A tryptophan sits in a loop of acyl-CoA-binding protein, and the 93-residue minibinder in this series rested its helices against it. The binder's tail reached further along the target, to a helical surface of leucines, tyrosines and lysines.

The target sequence: MTTFEEAAQKVKEFTKKPSNDELLSLYGLYKQGTDGDCNISEPWAVQVEAKAKYNAWNALKGTSKEDAKAKYVALYEQLATKYA

The starting binder: SLKLQKRIVKKILRRLIRKLTNLINDPNATASQAKTVINQINDAVDNADDVIDDADDEAGEDGESLQALQGRGKIITKMAYKKFGIQFDMHSD

In silico complex, binder last:
């Protein structure tokens, strides 16, 4: 069984790069799991990367840290079949 | 003043957007060059945060509002990400 911490380490070791949408999903679940609900201000739209990350994290508001970590691990397992 | 800060932000962003547009059209440009300019755009925005978060949208001497410039910047930055295959970091802000 892969723990949250192990999954976070293993995504850095993928031999192929996931899409930006997949990376944003991982980012949002990671931040929700570690920091909880989004607590930063919405970035200016020209900051495309920061805005996408904000949207991915903020969309998970209300998800518990435990549920976010479980969803992160599940997503890692799906992506590992494609990118490990 | 706030009005002067808006003019400075517009000038910097216009120059950076033009630079990024030139990179997109340059067959020899690299992903590293594009990311550098994108980071400069982000730095300019961060340094002028109060000005950019302000809903006051006034067309300047060039006839272009900050909101219009923001829209152009967003489009050109998305195009650069696509052309150069720039990936987002999955664990950092």
């Amino acid at each position: 069984m892969t723990t949250f911490e192990e999954a976070a380490q293993k995504v850095k070791e993928f031999t192929k790069k996931p899409s930006n949408d997949e990376l944003l999903s991982l980012y949002g679940l990671y931040k929700q799991g570690t920091d909880g609900d989004c607590n930063i201000s919405e970035p200016w739209a020209v900051q495309v990367e920061a805005k996408a990350k904000y949207n991915a994290w903020n969309a998970l508001k209300g998800t518990s840290k435990e549920d976010a970590k479980a969803k992160y691990v599940a997503l890692y397992e799906q992506l590992a079949t494609k990118y490990a | 003043s706030l009005k002067l800060q808006k003019r400075i932000v517009k000038k910097i962003l216009r120059r950076l957007i033009r630079k990024l547009t030139n990179l997109i059209n340059d067959p020899n440009a690299t992903a590293s060059q594009a990311k550098t300019v994108i980071n400069q755009i982000n730095d300019a925005v961060d340094n002028a945060d109060d000005v950019i978060d302000d809903a006051d949208d006034e067309a300047g001497e060039d006839g272009e509002s900050l909101q219009a410039l923001q829209g152009r910047g967003k489009i050109i930055t998305k195009m650069a990400y696509k052309k150069f295959g720039i990936q987002f970091d999955m664990h950092s802000d």

That tryptophan, W44, and its target neighbours A45 to E49 mainly met the binder's second and third helices. The tail, binder residues 86 to 93, ran past target residues including N20, L23, Y27, K31 and K53. Every structure and binding change here was computed by a prediction model, and none was measured. Each design added one mutation to the template, meaning the best binder up to that point.

## Design 1: D93Y

With D93Y, the binder was predicted to bind the target more readily. The aspartate at the tip of the tail had made a hydrogen bond to target Y27 and a salt bridge with target K31. Tyrosine instead packed against the target's Y27 and Y30 and held K31 through a backbone hydrogen bond. A ring probably suited this aromatic patch better than a small charged group, although contacts also shifted elsewhere, including a lost salt bridge between binder K35 and target E49. This design became the template.

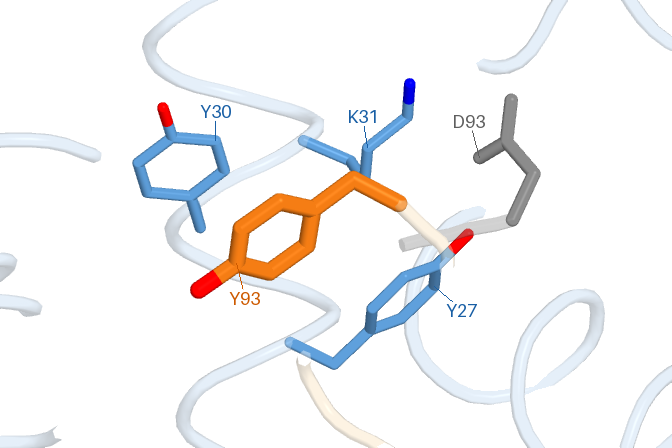
D93Y beside target Y27, Y30 and K31, with the old side chain in gray, the new one in orange and target residues in blue. Only one of the repeated predictions is pictured each time, with dashes for its possible hydrogen bonds; the text goes by what most predictions agree on, which may be fewer bonds.

## Design 2: D89E

Under D89E, the modelled interface became neither stronger nor weaker. This tail position formed backbone hydrogen bonds with target E49 and K53, and the longer glutamate kept them along with the negative charge. The template retained aspartate.

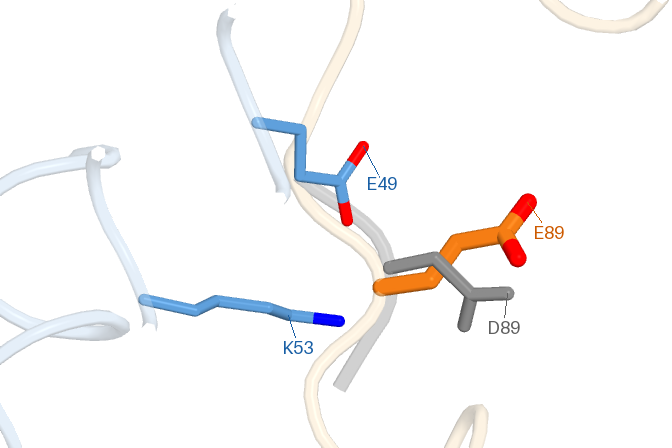
D89E with target E49 and K53.

## Design 3: S92Y

In the S92Y variant, the predicted interaction was preserved. Serine's hydrogen bond to target K53 gave way to a tyrosine that lay against target Y27 and Y30 and hydrogen-bonded to target Y72. Binder H91 meanwhile lost touch with target K12. Gains and losses may have cancelled, and the mutation was not kept.

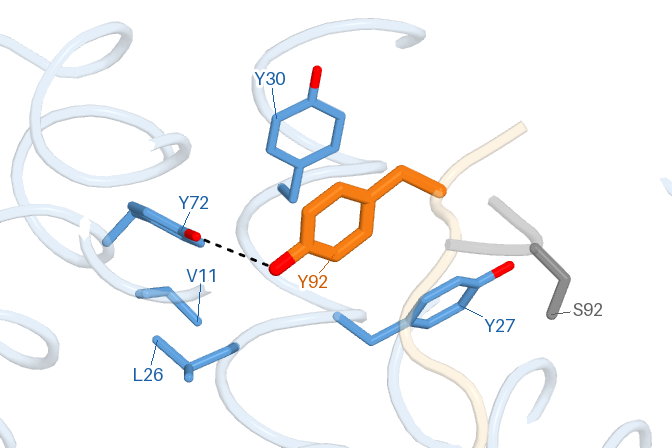
S92Y with target V11, L26, Y27, Y30 and Y72, the old binder overlaid on the new pose.

## Design 4: M90E

M90E left the computed affinity about where it was. In the template, this tail methionine rested on target L23 and Y27, whereas glutamate found no steady partner. A charge beside a hydrophobic surface often carries a cost, and the contacts do not explain why none appeared here. Methionine stayed.

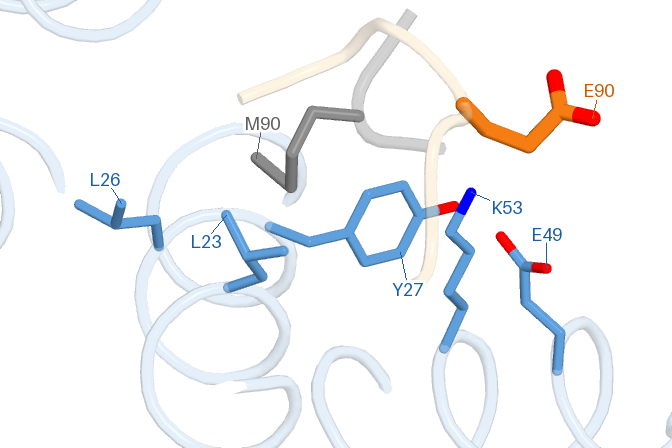
M90E with target L23, L26, Y27, E49 and K53.

## Design 5: Y93M

Carrying Y93M, the binder was expected to bind much as before. Methionine covered the same target rings, Y27 and Y30, which suggests that a sizeable hydrophobic side chain could serve here without being aromatic. The template kept its tyrosine.

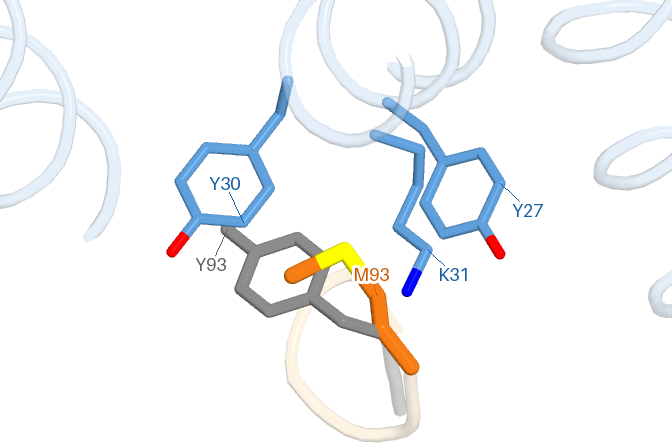
Y93M with target Y27, Y30 and K31.

## Design 6: Y93Q

Under Y93Q, the predicted interface became far weaker. Glutamine gave up the packing against target Y27 and Y30 and only grazed target K31 and K53. Since it is close to methionine in size, its polar amide was the likely problem: it offered neither a hydrophobic surface nor the charge behind the original aspartate's salt bridge. The mutation was dropped.

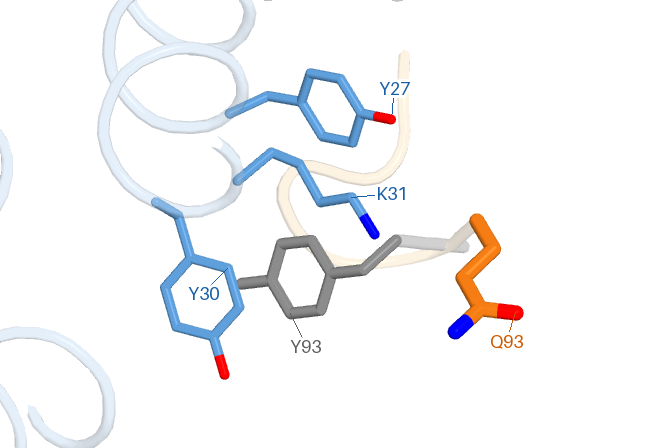
Y93Q with target Y27, Y30 and K31.

## Design 7: D89P

In the D89P variant, the modelled interaction was greatly weakened. Proline touched target E49, but the backbone hydrogen bonds to target E49 and K53 disappeared, as did the bond from binder Y81 to target E49. Proline has no backbone NH to donate and restricts the chain's shape, so it probably pulled the tail out of position. The template was unchanged.

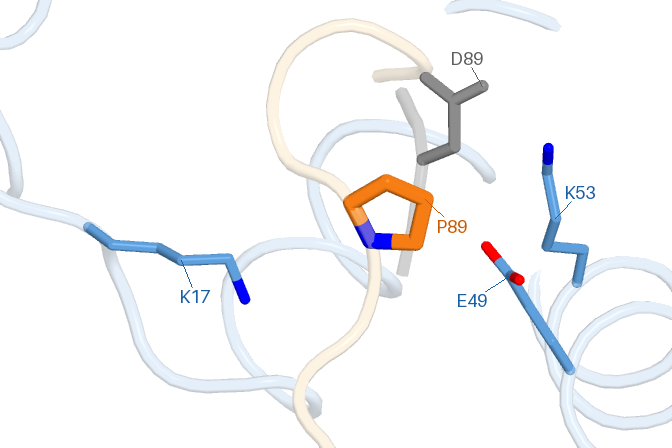
D89P with target K17, E49 and K53.

## Design 8: D49S

D49S made little difference to predicted affinity. The aspartate, on the binder's second helix, had hydrogen-bonded to target W44, while the shorter serine made no lasting contact. Either that bond was worth little, or new contacts between binder Q70 and target V46 made up for it. Aspartate remained.

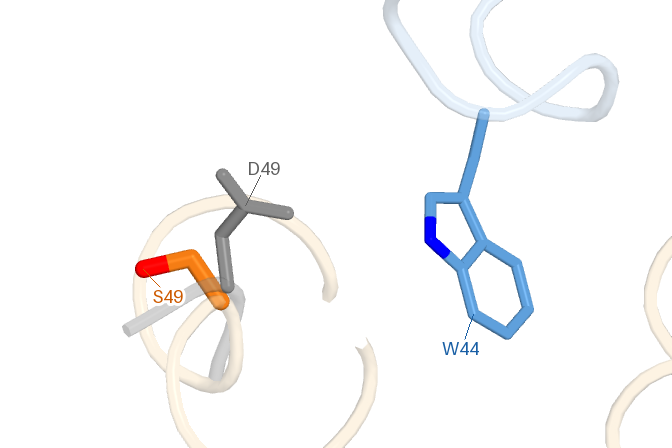
D49S with target W44.

## Design 9: N42H

With N42H, the binder was predicted to engage the target as before. Histidine preserved the backbone hydrogen bond between this second-helix position and target Q47, and added packing against the same residue. The extra contact brought no clear benefit, so it was not carried forward.

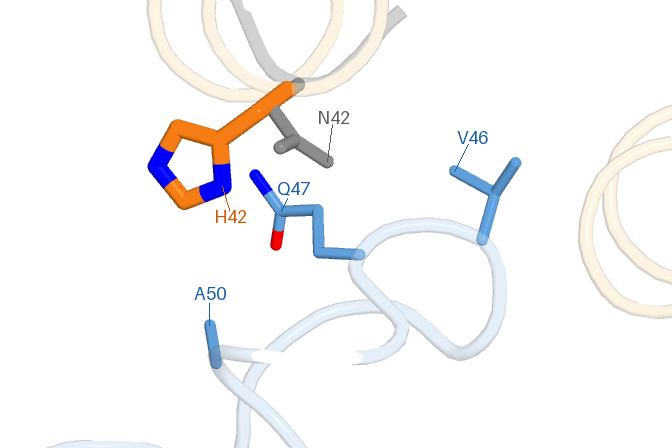
N42H with target V46, Q47 and A50.

## Design 10: F88R

Under F88R, the computed interface became much weaker. This tail phenylalanine had nestled among target N20, L24, E49 and A52, with a backbone hydrogen bond to N20. The arginine variant could not be placed on the target with confidence, so its contacts are unknown. A flexible, charged side chain was plausibly a poor substitute for a ring in that partly hydrophobic niche. Phenylalanine stayed.

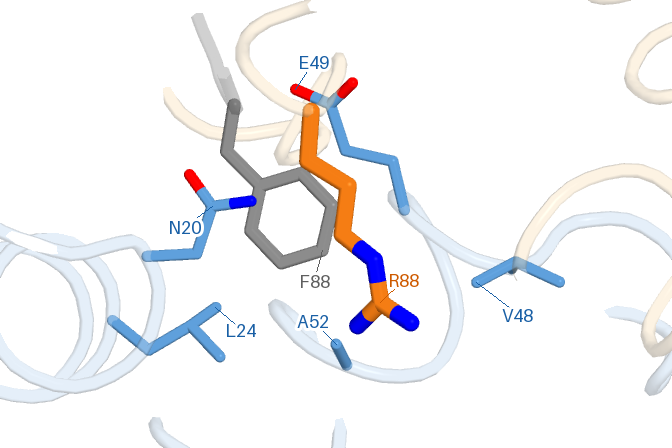
F88R with target N20, L24, V48, E49 and A52, the variant overlaid on the earlier design's pose.

## Design 11: N42I

In the N42I variant, the predicted interaction was weakened. Isoleucine only brushed target Q47 and lacked the backbone hydrogen bond seen with both asparagine and histidine. Its branch close to the main chain may have hindered a close approach. The template kept asparagine.

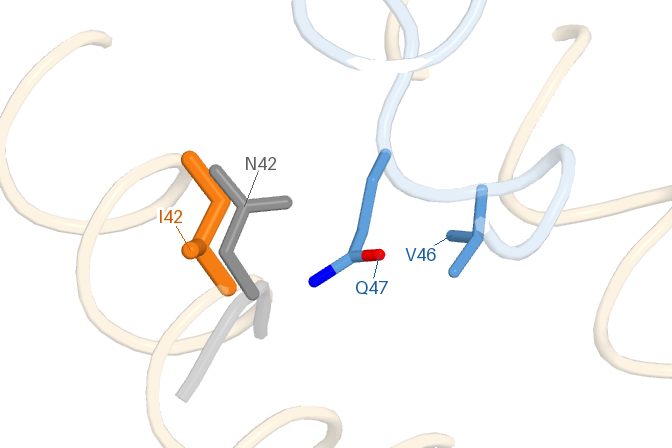
N42I with target V46 and Q47.

## Design 12: M90I

M90I improved the predicted affinity. Isoleucine maintained methionine's contacts with target L23 and Y27 and added target L26, while neighbouring binder H91 picked up target V11. Given that glutamate had been tolerated here, methionine was perhaps contributing little, and the more rigid isoleucine may have made better use of the hydrophobic surface. The template now carried D93Y+M90I.

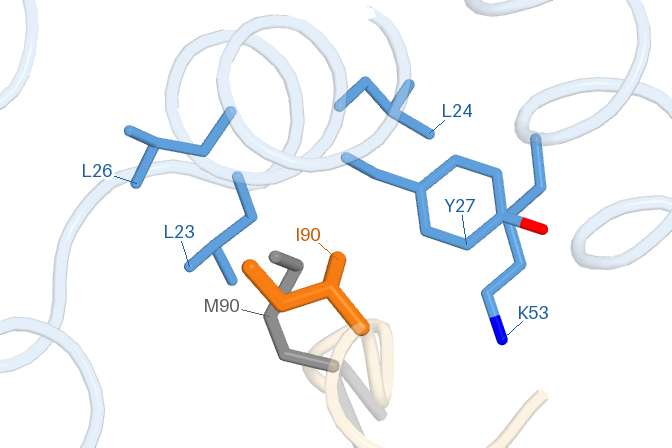
M90I with target L23, L24, L26, Y27 and K53.

## Design 13: Q70L

With Q70L, the binder was expected to bind more readily. Glutamine on the third helix had leaned on target W44 and V46, whereas leucine touched only V46. Among other shifts, binder V45 replaced binder I41 against that valine, and binder K35 regained its salt bridge with target E49. A nonpolar partner likely suited target V46 better, though the surrounding adjustments may also have helped. The template became D93Y+M90I+Q70L.

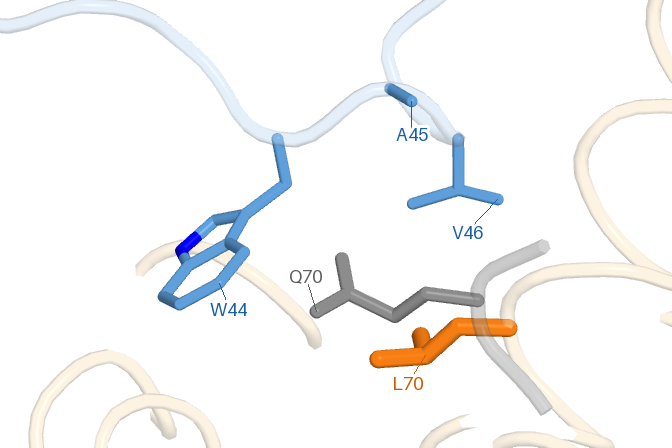
Q70L with target W44, A45 and V46.

## Design 14: D53A

Under D53A, the modelled interface held about the same strength. Alanine on the second helix sat against target W44 as aspartate had, suggesting that the charge mattered little. The mutation was not adopted.

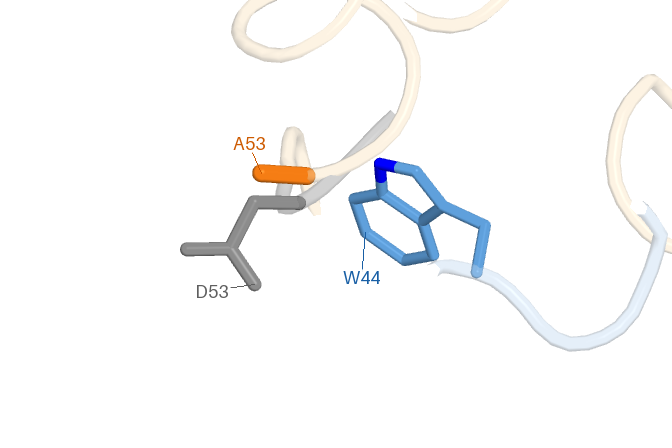
D53A with target W44.

## Design 15: D89N

In the D89N variant, the computed interaction was maintained. Neutral asparagine kept the backbone hydrogen bonds to target E49 and K53, although binder K35 lost its salt bridge. Taken with glutamate and proline, this pointed to the backbone as the important part of binder position 89. The template stayed as it was.

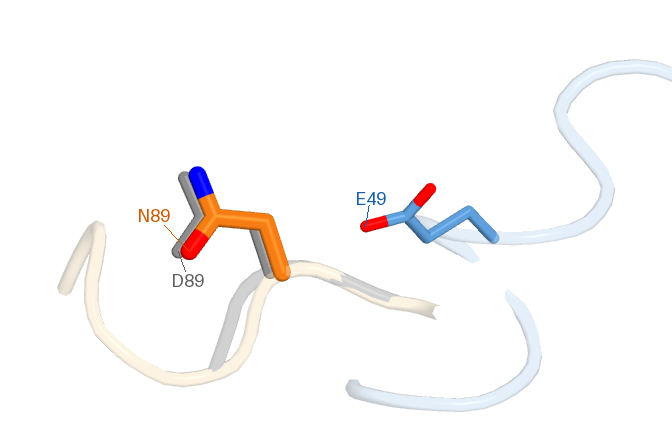
D89N with target E49.

## Design 16: D49E

D49E left predicted affinity essentially unchanged. The binder's new glutamate only skimmed target W44, losing aspartate's hydrogen bond. Both a shorter and a longer side chain had now given up that bond without evident cost, so it was probably dispensable. Glutamate was not kept.

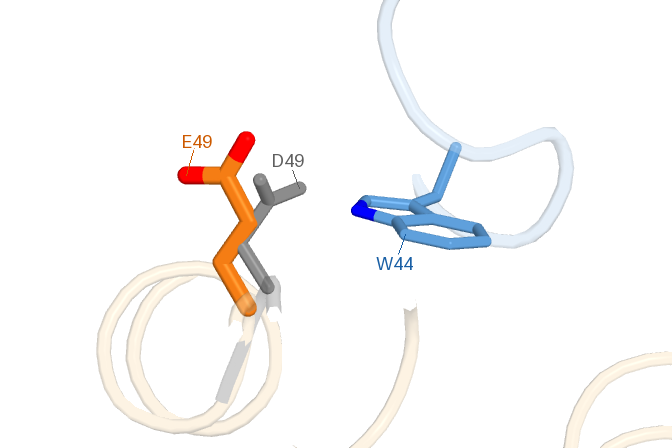
Binder mutation D49E with target W44.

## Design 17: K74V

Carrying K74V, the binder was predicted to bind about as readily as the template. Valine on the third helix met target A45 and V46 just as lysine had, so lysine was presumably contributing through its hydrocarbon stem. Binder K35 again lost its salt bridge with no apparent penalty. The template retained K74.

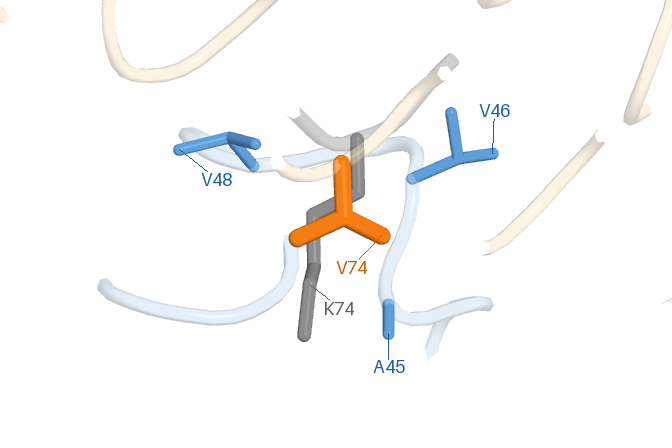
K74V with target A45, V46 and V48.

## Design 18: D53F

Under D53F, the predicted interface grew neither stronger nor weaker. Phenylalanine lay against target W44, as aspartate and alanine had. Pairing two aromatic rings is often favorable, and the contacts do not show why it gained nothing here. Aspartate stayed.

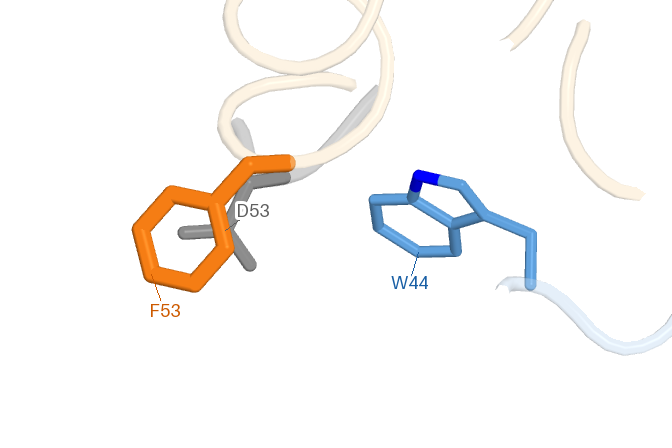
D53F with target W44.

## Design 19: D46Q

In the D46Q variant, the modelled interaction was preserved. Glutamine on the second helix took over aspartate's hydrogen bond to target Q47, whose neutral amide apparently did not need a charged partner. The template was unchanged.

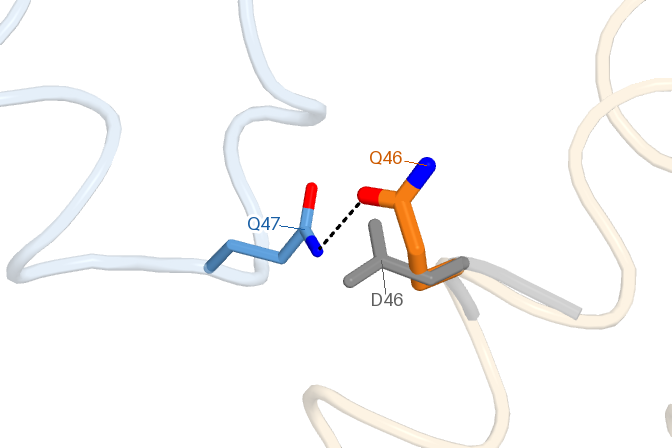
D46Q with target Q47.

## The best design

The best binder of the series carried D93Y+M90I+Q70L. It was predicted to bind far better than the starting design, and its interface was modelled with confidence.

Its sequence: SLKLQKRIVKKILRRLIRKLTNLINDPNATASQAKTVINQINDAVDNADDVIDDADDEAGEDGESLQALLGRGKIITKMAYKKFGIQFDIHSY

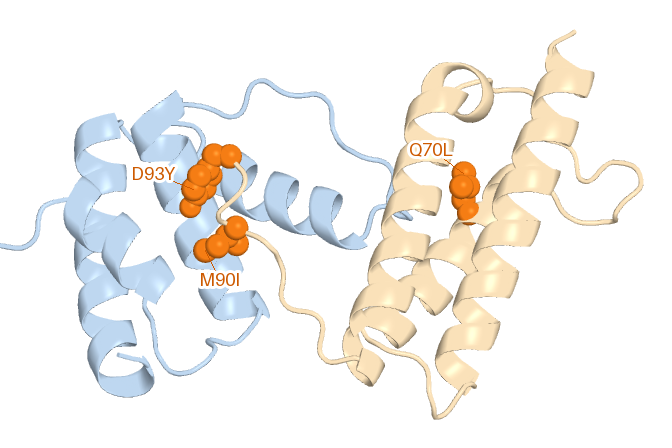
The whole final complex, with the target in pale blue, the binder in pale orange and the side chains of D93Y+M90I+Q70L as orange spheres.

## What this target wants

The predictions favored a binder tail with well-placed hydrophobic side chains: phenylalanine at 88 against target L24 and A52, isoleucine at 90 against target L23, L26 and Y27, and tyrosine or methionine at 93 against target Y27 and Y30. Binder position 89 accepted aspartate, glutamate or asparagine, all of which kept its backbone hydrogen bonds to target E49 and K53.

On the binder's helices, they favored leucine at 70 beside target V46, and asparagine or histidine at 42 beside target Q47. Binder positions 46, 49, 53, 74 and 92 tolerated the substitutions tried, and for all the prominence of target W44, changing its partners at 49 and 53 gained nothing.

The binder mutations to avoid were arginine at 88, proline at 89 and glutamine at 93, each with a large predicted cost, and to a lesser degree isoleucine at 42.